# Substitutions in a nanobody designed against BmoB

The target is the glycine betaine monooxygenase reductase subunit (BmoB) of Chromohalobacter israelensis.

Target sequence: MTQNFFNPVTTQTWTNGRHNVRCVKVIQETWDVRTFCFMADQPVLFFFKPGQFVTLELEIDGEAVMRSYTISSSPSVPYSFSITVKRLPDGRVSNWLHENLQVGSELVVHGPVGDFNVIDYPADKVLMLSGGVGVTPLMSMTRWFFDTNANVDLQFVHSARTPRDIIFHRELEHIFSRIPDFRLHIVCERGDESGEPWAGFRGYLAQAMLELMVPDYLEREIFCCGPTPYMKAVKQVLKSNGFDMSHYHEESFGATPADVRADVEELAEQAEAEMEAVDTADMLQVEFSNSGKSIRIMPEETVHAAAAKLGLHIPKACGMGICGTCKVKKLAGEVTMEHNGGITEEDEADGYILSCCSTPKSHVAIEF

Starting nanobody, numbered sequentially along the chain: EVQLVESGGRLVRTGGSLRLSCAASGRTFDYYSMGWFRQAPGKEREVVADISSEGGYTWHADFVKGRFTISRDNAKNTVYLQMNSLKPEDTAVYYCAREDSEYWGEYDHWGQGTQVTVSS

The predicted pose of the binder on its target:
Amino acid sequence: MTQNFFNPVTTQTWTNGRHNVRCVKVIQETWDVRTFCFMADQPVLFFFKPGQFVTLELEIDGEAVMRSYTISSSPSVPYSFSITVKRLPDGRVSNWLHENLQVGSELVVHGPVGDFNVIDYPADKVLMLSGGVGVTPLMSMTRWFFDTNANVDLQFVHSARTPRDIIFHRELEHIFSRIPDFRLHIVCERGDESGEPWAGFRGYLAQAMLELMVPDYLEREIFCCGPTPYMKAVKQVLKSNGFDMSHYHEESFGATPADVRADVEELAEQAEAEMEAVDTADMLQVEFSNSGKSIRIMPEETVHAAAAKLGLHIPKACGMGICGTCKVKKLAGEVTMEHNGGITEEDEADGYILSCCSTPKSHVAIEF
Amino acid sequence: EVQLVESGGRLVRTGGSLRLSCAASGRTFDYYSMGWFRQAPGKEREVVADISSEGGYTWHADFVKGRFTISRDNAKNTVYLQMNSLKPEDTAVYYCAREDSEYWGEYDHWGQGTQVTVSS
Repeated sequence: MTQNFFNPVTTQTWTNGRHNVRCVKVIQETWDVRTFCFMADQPVLFFFKPGQFVTLELEIDGEAVMRSYTISSSPSVPYSFSITVKRLPDGRVSNWLHENLQVGSELVVHGPVGDFNVIDYPADKVLMLSGGVGVTPLMSMTRWFFDTNANVDLQFVHSARTPRDIIFHRELEHIFSRIPDFRLHIVCERGDESGEPWAGFRGYLAQAMLELMVPDYLEREIFCCGPTPYMKAVKQVLKSNGFDMSHYHEESFGATPADVRADVEELAEQAEAEMEAVDTADMLQVEFSNSGKSIRIMPEETVHAAAAKLGLHIPKACGMGICGTCKVKKLAGEVTMEHNGGITEEDEADGYILSCCSTPKSHVAIEF
Repeated sequence: EVQLVESGGRLVRTGGSLRLSCAASGRTFDYYSMGWFRQAPGKEREVVADISSEGGYTWHADFVKGRFTISRDNAKNTVYLQMNSLKPEDTAVYYCAREDSEYWGEYDHWGQGTQVTVSS
């Protein structure tokens, strides 16, 4: 087993593209919110602009699903990156992630991308406005400002339903207690009937409340993320007071402006095309006669992998040529089969191969 | 599976009032923002109003501001649109929709609609 250490001088940074990553940590943030941390198997530096997102490439119930999540971690700690996911009762992807994504899980992500970030819109005075899980891009920005000792006057107004729903509450209080030019305001719509009374602001963010919290809000660069009614309420206050909206930036989770959707679709198509652009000149055809499907594969690929790429499910248990579960009949062609006793000489004489450990030497036809 | 059922649409005279109701099935209603939309013949569907999951944030389109009021009753799993001072231009099919909490700005469930007709 080869150890790979981070060498900050020579370790490569990721770039916008398709990446294989592994979950290395799961953090329960609130009763319904988890943070998932990822690393690559080889050392990689995960630099990005704070506020950017990745898109997960998932398979749920046999269906390919693409879902974008903000990178909630800061690029100041680039040895891993994190996403923060709120579980909703009817949420397909969020529930799947909470139920299936654990330490050791592997997945593919695309990115980093996104125009909602603090790097492209520098300012001396910033106001961050978040509702609910909309805190996640703003948390990435806040961690970045804190970790890099940014010379920024930062006001952060976070809206939550109840005190127990405040995502990152302790860390936000810690960060904002340490920097004189950083101020945090939390608004809860309700108190927590089962817990301590909420001594902070109660209700919903309104103009009078915002004026009390951040009297100079009209002089600030504003970054806003939250549910649609929240963001519309914020914009209504700003526009009604003559705010120059060129200094207002928002992100909507899963918002699909044509350019964002096109970028995600193009990235997925590029990743698929790059896989398909692998040189086919050295490939060998594997035909599955019962299904009528065929595919060209590299000589190093197994017959079982070829079937899987076509959506054909050859049974497999050990994958090492021991158990015989992946046995199929070869009708034509030659393979190299490296088995460990999972097939008899009689079976080989009858044309059977172990698909999980057989690679083509020619065009082959399989009875499957 | 969440189902949304609008009711209350009918013919009314100019200047009249009408209240639309949208009943949601299931036990998850109070987790979601809701919206009212309308679509007149030959026009694109447009948002009329929306409301946050707890009801604290409401928004109304300029063309209905001061005349229409969105509200919700989470105990009854119902969202309302109170429509006052109706105009012929308000004639449309009105739809209730639930905002997708994973894809904000998108709506993942729609009712079948209720027809509102405003006569002169």

All structures and binding effects here, however plausible, are computed rather than measured.

## Trial 1

The binder receives R27F, S53W, Y103H and W104F. Beforehand, R27 has no stable contact, S53 grazes target R161, and Y103 rests against target R67 and G254. W104 lies against target V133, G134, C225, G226, P227 and F253. What is the predicted effect on binding?

Result: Positive. This design becomes the baseline.

F27 meets target D90, W53 hydrogen-bonds to target E189, and H103 hydrogen-bonds to target R67 and the S68 backbone. The smaller F104 retains target V133, C225, G226 and P227. The new polar contacts may help, but no single substitution can be credited.

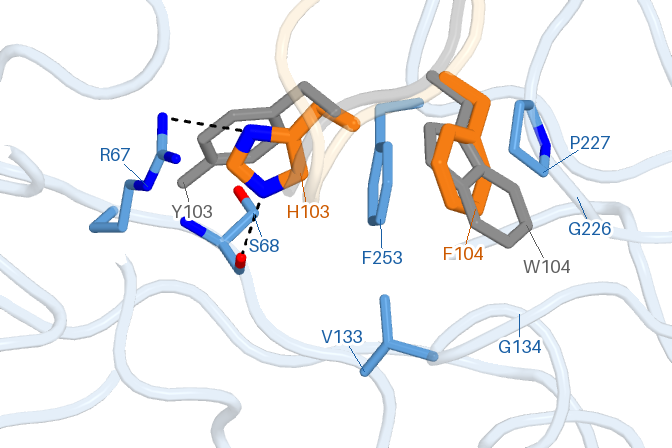
W104F and Y103H near target R67, S68, V133 and P227, with the old binder overlaid on the new pose (old side chains gray, new orange, target blue). Each close-up shows one of several predicted models, with close polar atoms joined by dashes; the text follows the consensus of the predictions, so the two can differ.

## Trial 2

Binder G55 makes no lasting target contact. Is G55S likely to hurt the interaction?

Result: Yes, it is predicted to hurt badly. The baseline stands.

S55 only brushes target Y204, while binder W53 loses its hydrogen bond to target E189 and binder E54 its salt bridge to target R161. With these particular neighbours, the loop may need glycine's flexibility.

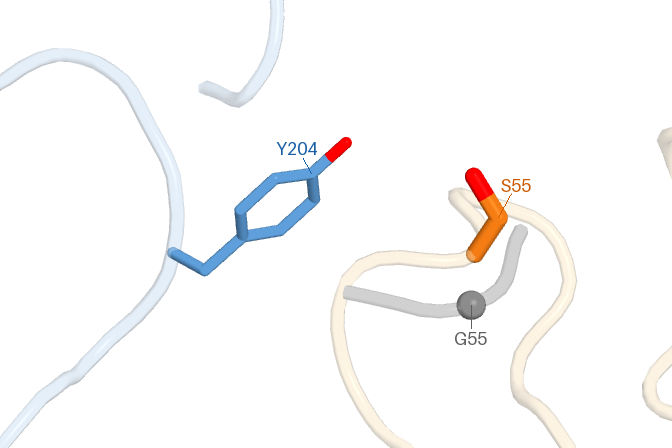
G55S beside target Y204.

## Trial 3

Binder G35 has no regular target partner, while H103 touches target R67, S68 and F253. With G35S and H103E, does the binder hold on any differently?

Result: Not really; the modelled hold is much the same. Neither is kept.

S35 stays out of contact. E103 lies against target R67, G254 and A255 and hydrogen-bonds to the T256 backbone, perhaps offsetting the contacts it gives up.

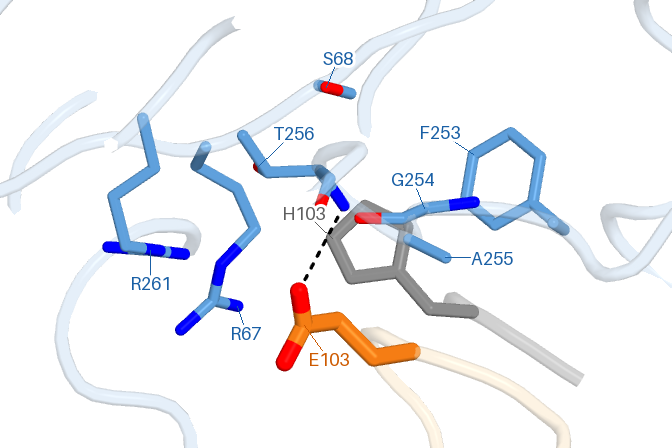
H103E among target R67, S68, F253, G254 and T256.

## Trial 4

G35S, at the same noncontacting position, now accompanies F104Y. Binder F104 sits against target V133, C225, G226 and P227. What affinity change is expected?

Result: None to speak of is predicted. The baseline stays.

Y104 hydrogen-bonds to the target's V133 backbone and keeps all those partners except C225. Preserving the aromatic ring probably preserves the fit.

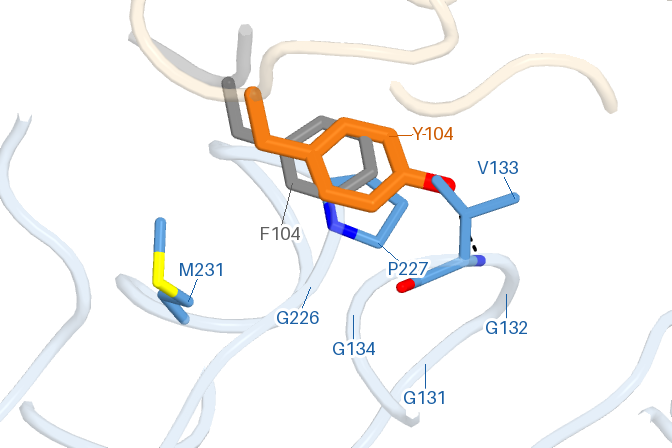
F104Y near target V133, G226 and P227.

## Trial 5

Neither G35 nor H109 of the binder consistently touches the target. How do G35S and H109S affect predicted binding?

Result: Positively. Both enter the baseline.

Neither serine forms a stable target contact, so the contacts do not explain the gain.

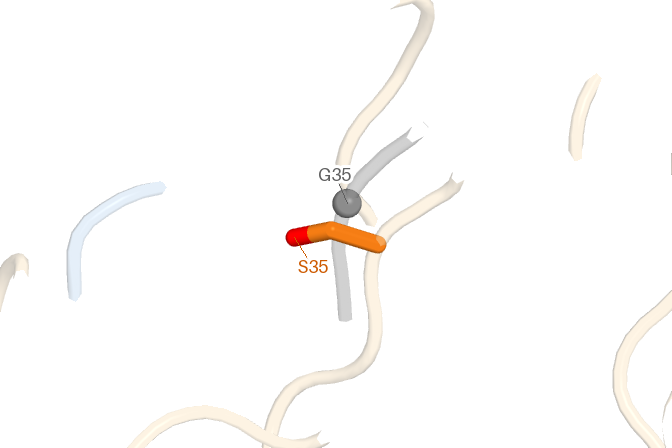
G35S, with no target residue near enough to draw.

## Trial 6

Binder S52 rests against target P229, and binder S109 has no target partner. Are S52R and S109H likely to harm the interaction?

Result: Yes, the predicted harm is large. Both are dropped.

The binder can no longer be placed reliably, leaving its contacts uncertain. Arginine may be too bulky beside target P229, though this trial does not separate the substitutions.

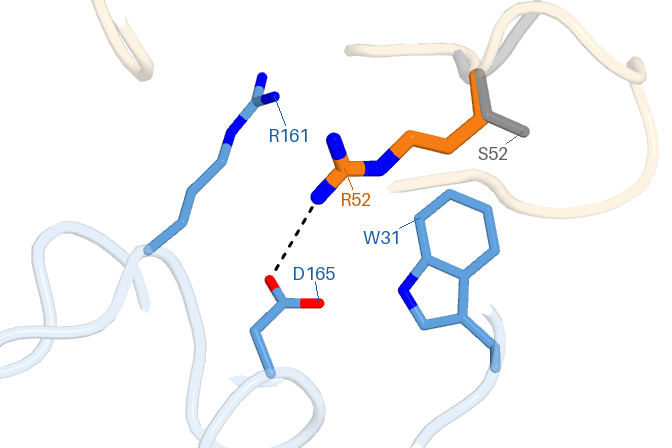
S52R with target W31, R161 and D165, the old binder overlaid on the new pose.

## Trial 7

Binder E54 forms salt bridges with target R161 and R190. Binder E102 pairs with target R67, hydrogen-bonds to Y69 and touches L88. If we swap in E54D and E102Q, does the hold change?

Result: Yes, the modelled hold is slightly better. Both are carried forward.

The shorter D54 keeps the bridge to target R190 and hydrogen-bonds to target Y204. Q102 contacts target Y69 and V133 and hydrogen-bonds to the T84 and K86 backbones. Binder E106 now pairs with target R67, possibly compensating for the removed charge. Either substitution could account for the gain.

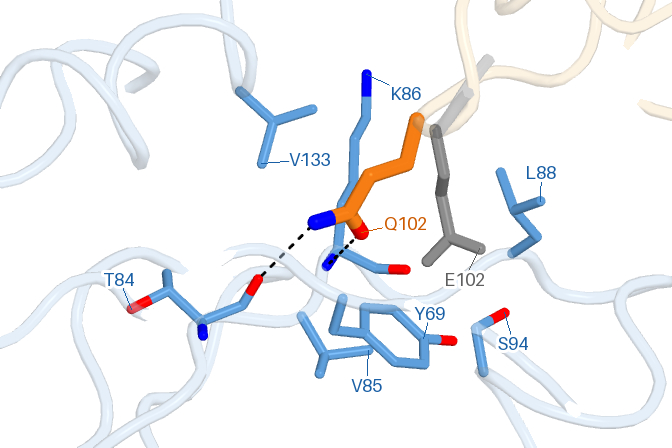
E102Q among target Y69, T84, K86 and V133.

## Trial 8

Binder G55 and S109 both lack stable target contacts. What is the expected affinity change with G55S and S109H?

Result: Next to none is predicted. Neither is retained.

Neither new side chain engages the target, although the backbone of binder Y31 gains a hydrogen bond to target R161.

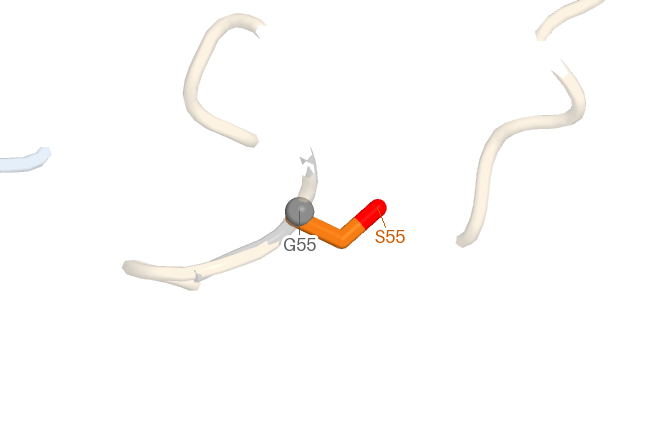
G55S, with no target residue in drawing range.

## Trial 9

G55S now comes alone, again replacing a glycine with no target partner. What is its predicted effect on binding?

Result: Neutral. The baseline is unchanged.

S55 makes no lasting contact. The contrast with trial 2 suggests that its cost depends on the surrounding sequence, perhaps on whether binder position 54 is E or D.

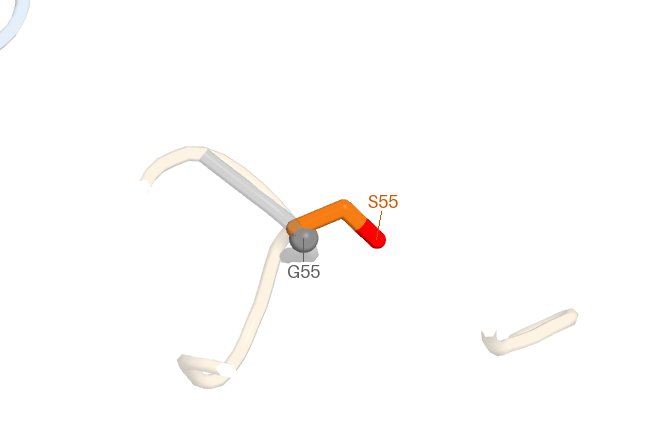
G55S with the old binder overlaid on the new pose and no target residue nearby.

## Trial 10

Q102D joins G55S and S109H. Of the old residues, only Q102 engages the target, at Y69, T84, K86 and V133. Is this combination likely to hurt?

Result: Yes, the predicted interaction is slightly weaker. All three are discarded.

D102 forms a salt bridge with target R67 and a hydrogen bond with target Y69, but the binder shifts and its E106 loses target R67. Comparison with trial 8 implicates Q102D. Aspartate may be too short to reach these partners without moving the loop.

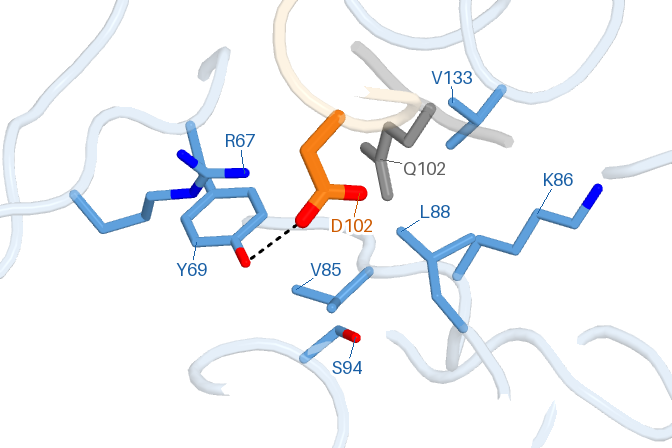
Q102D near target R67, Y69 and K86.

## Trial 11

Binder W53 lies against target R161 and R190 and hydrogen-bonds to E189. Binder Q102 still meets target Y69, T84, K86 and V133. With W53Y and Q102E, does the binder grip differently?

Result: Not really; the computed grip is about as strong. The baseline stands.

Y53 reproduces tryptophan's contacts, and E102 regains target R67 and L88. The pose moves and binder Y32 and R98 lose their bonds to target D90, so gains and losses may cancel.

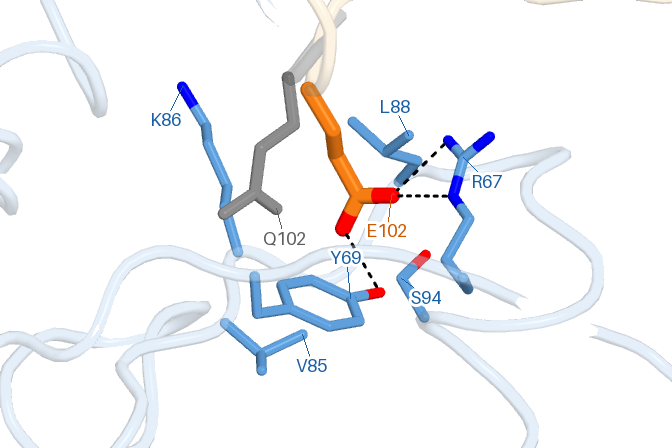
Q102E near target R67, Y69 and L88, the old binder overlaid on the new pose.

## Trial 12

W53Y and Q102E are made on the same baseline, now with S101A. Binder S101 touches target L88. What affinity change is expected?

Result: A slight predicted increase. All three join the baseline.

Y53 and E102 make the same contacts as in trial 11, which points to S101A as the difference in this combination. A101 still touches target L88, and its methyl group probably suits leucine better than a polar hydroxyl does.

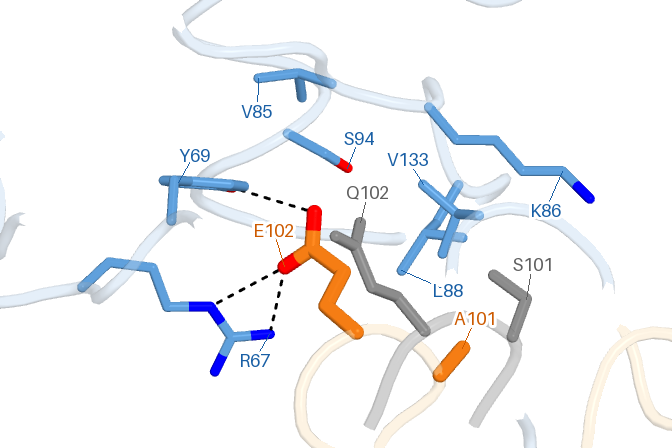
Q102E and S101A beside target R67, Y69 and L88.

## Trial 13

Binder H103 nestles against target R67, S68 and F253, hydrogen-bonding to the S68 backbone. What is the predicted effect of H103S?

Result: Negative. H103 stays.

S103 manages only a hydrogen bond to the target's G254 backbone, and binder D100 loses its salt bridge to target R67. Serine is probably too small to lie along that arginine as histidine, glutamate and tyrosine do.

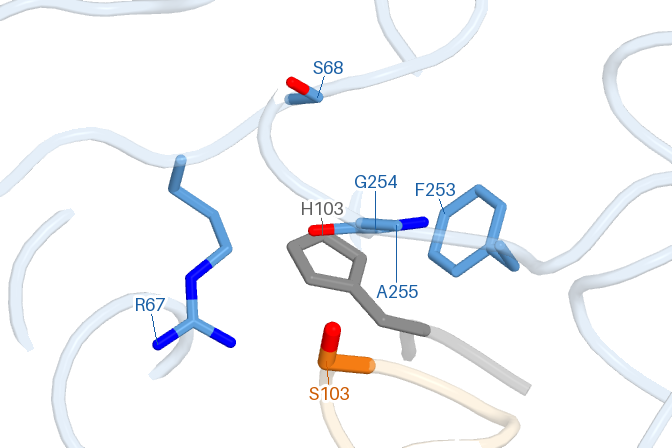
H103S among target R67, S68, F253 and G254.

## Trial 14

Binder F104 covers target V133, C225, G226 and P227. Is F104L likely to weaken the interaction?

Result: Yes, the predicted loss is large. F104 stays.

L104 reaches only target G226 and P227. The binder shifts, losing bonds to target R67, Y69 and D90. Leucine is hydrophobic too, but apparently cannot fill this site as a broad, flat ring does.

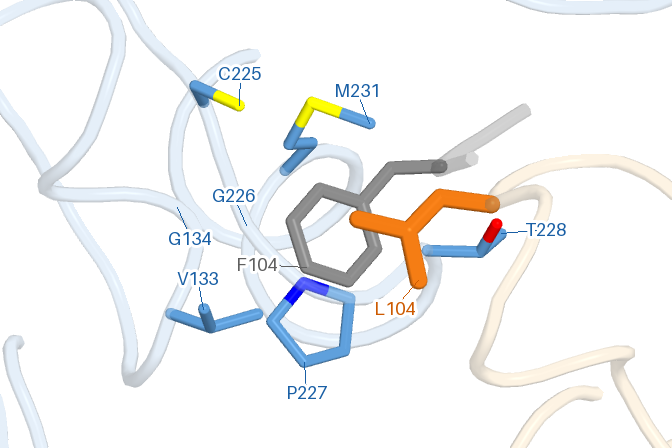
F104L near target V133, C225, G226 and P227.

## The resulting design

The best design comes from trial 12 and is predicted to bind far better than the start. It carries R27F, G35S, S53Y, E54D, S101A, Y103H, W104F and H109S.

Final sequence: EVQLVESGGRLVRTGGSLRLSCAASGFTFDYYSMSWFRQAPGKEREVVADISYDGGYTWHADFVKGRFTISRDNAKNTVYLQMNSLKPEDTAVYYCAREDAEHFGEYDSWGQGTQVTVSS

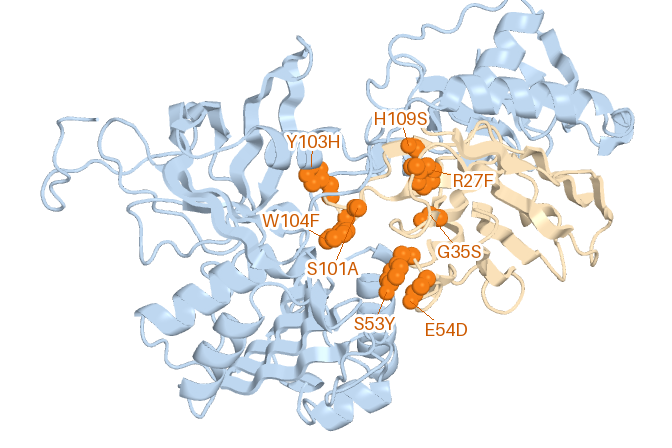
The final complex, with the target pale blue, the binder pale orange and the changed side chains as orange spheres.

## What the target wants

In the binder's CDR3, the predictions favor an aromatic ring at 104, F or Y, against target V133, G226 and P227. Position 103 needs the reach of H or E to lie along target R67. At 102, E or Q suits the site around target Y69, and alanine at 101 has a slight edge beside target L88.

In CDR2, they favor Y or W at 53, lying against target R161 and R190 while donating a hydrogen bond to target E189. Binder D54 meets target Y204. Binder Y57 against target Y204, P229 and Y230, and binder D50 paired with target K232, also support the modelled interface, though neither is varied.

The predictions disfavor leucine at 104, serine at 103, probably arginine at 52 and, mildly, aspartate at 102. Glycine is the safer choice at 55, where serine ranges from neutral to very costly depending on the rest of the binder.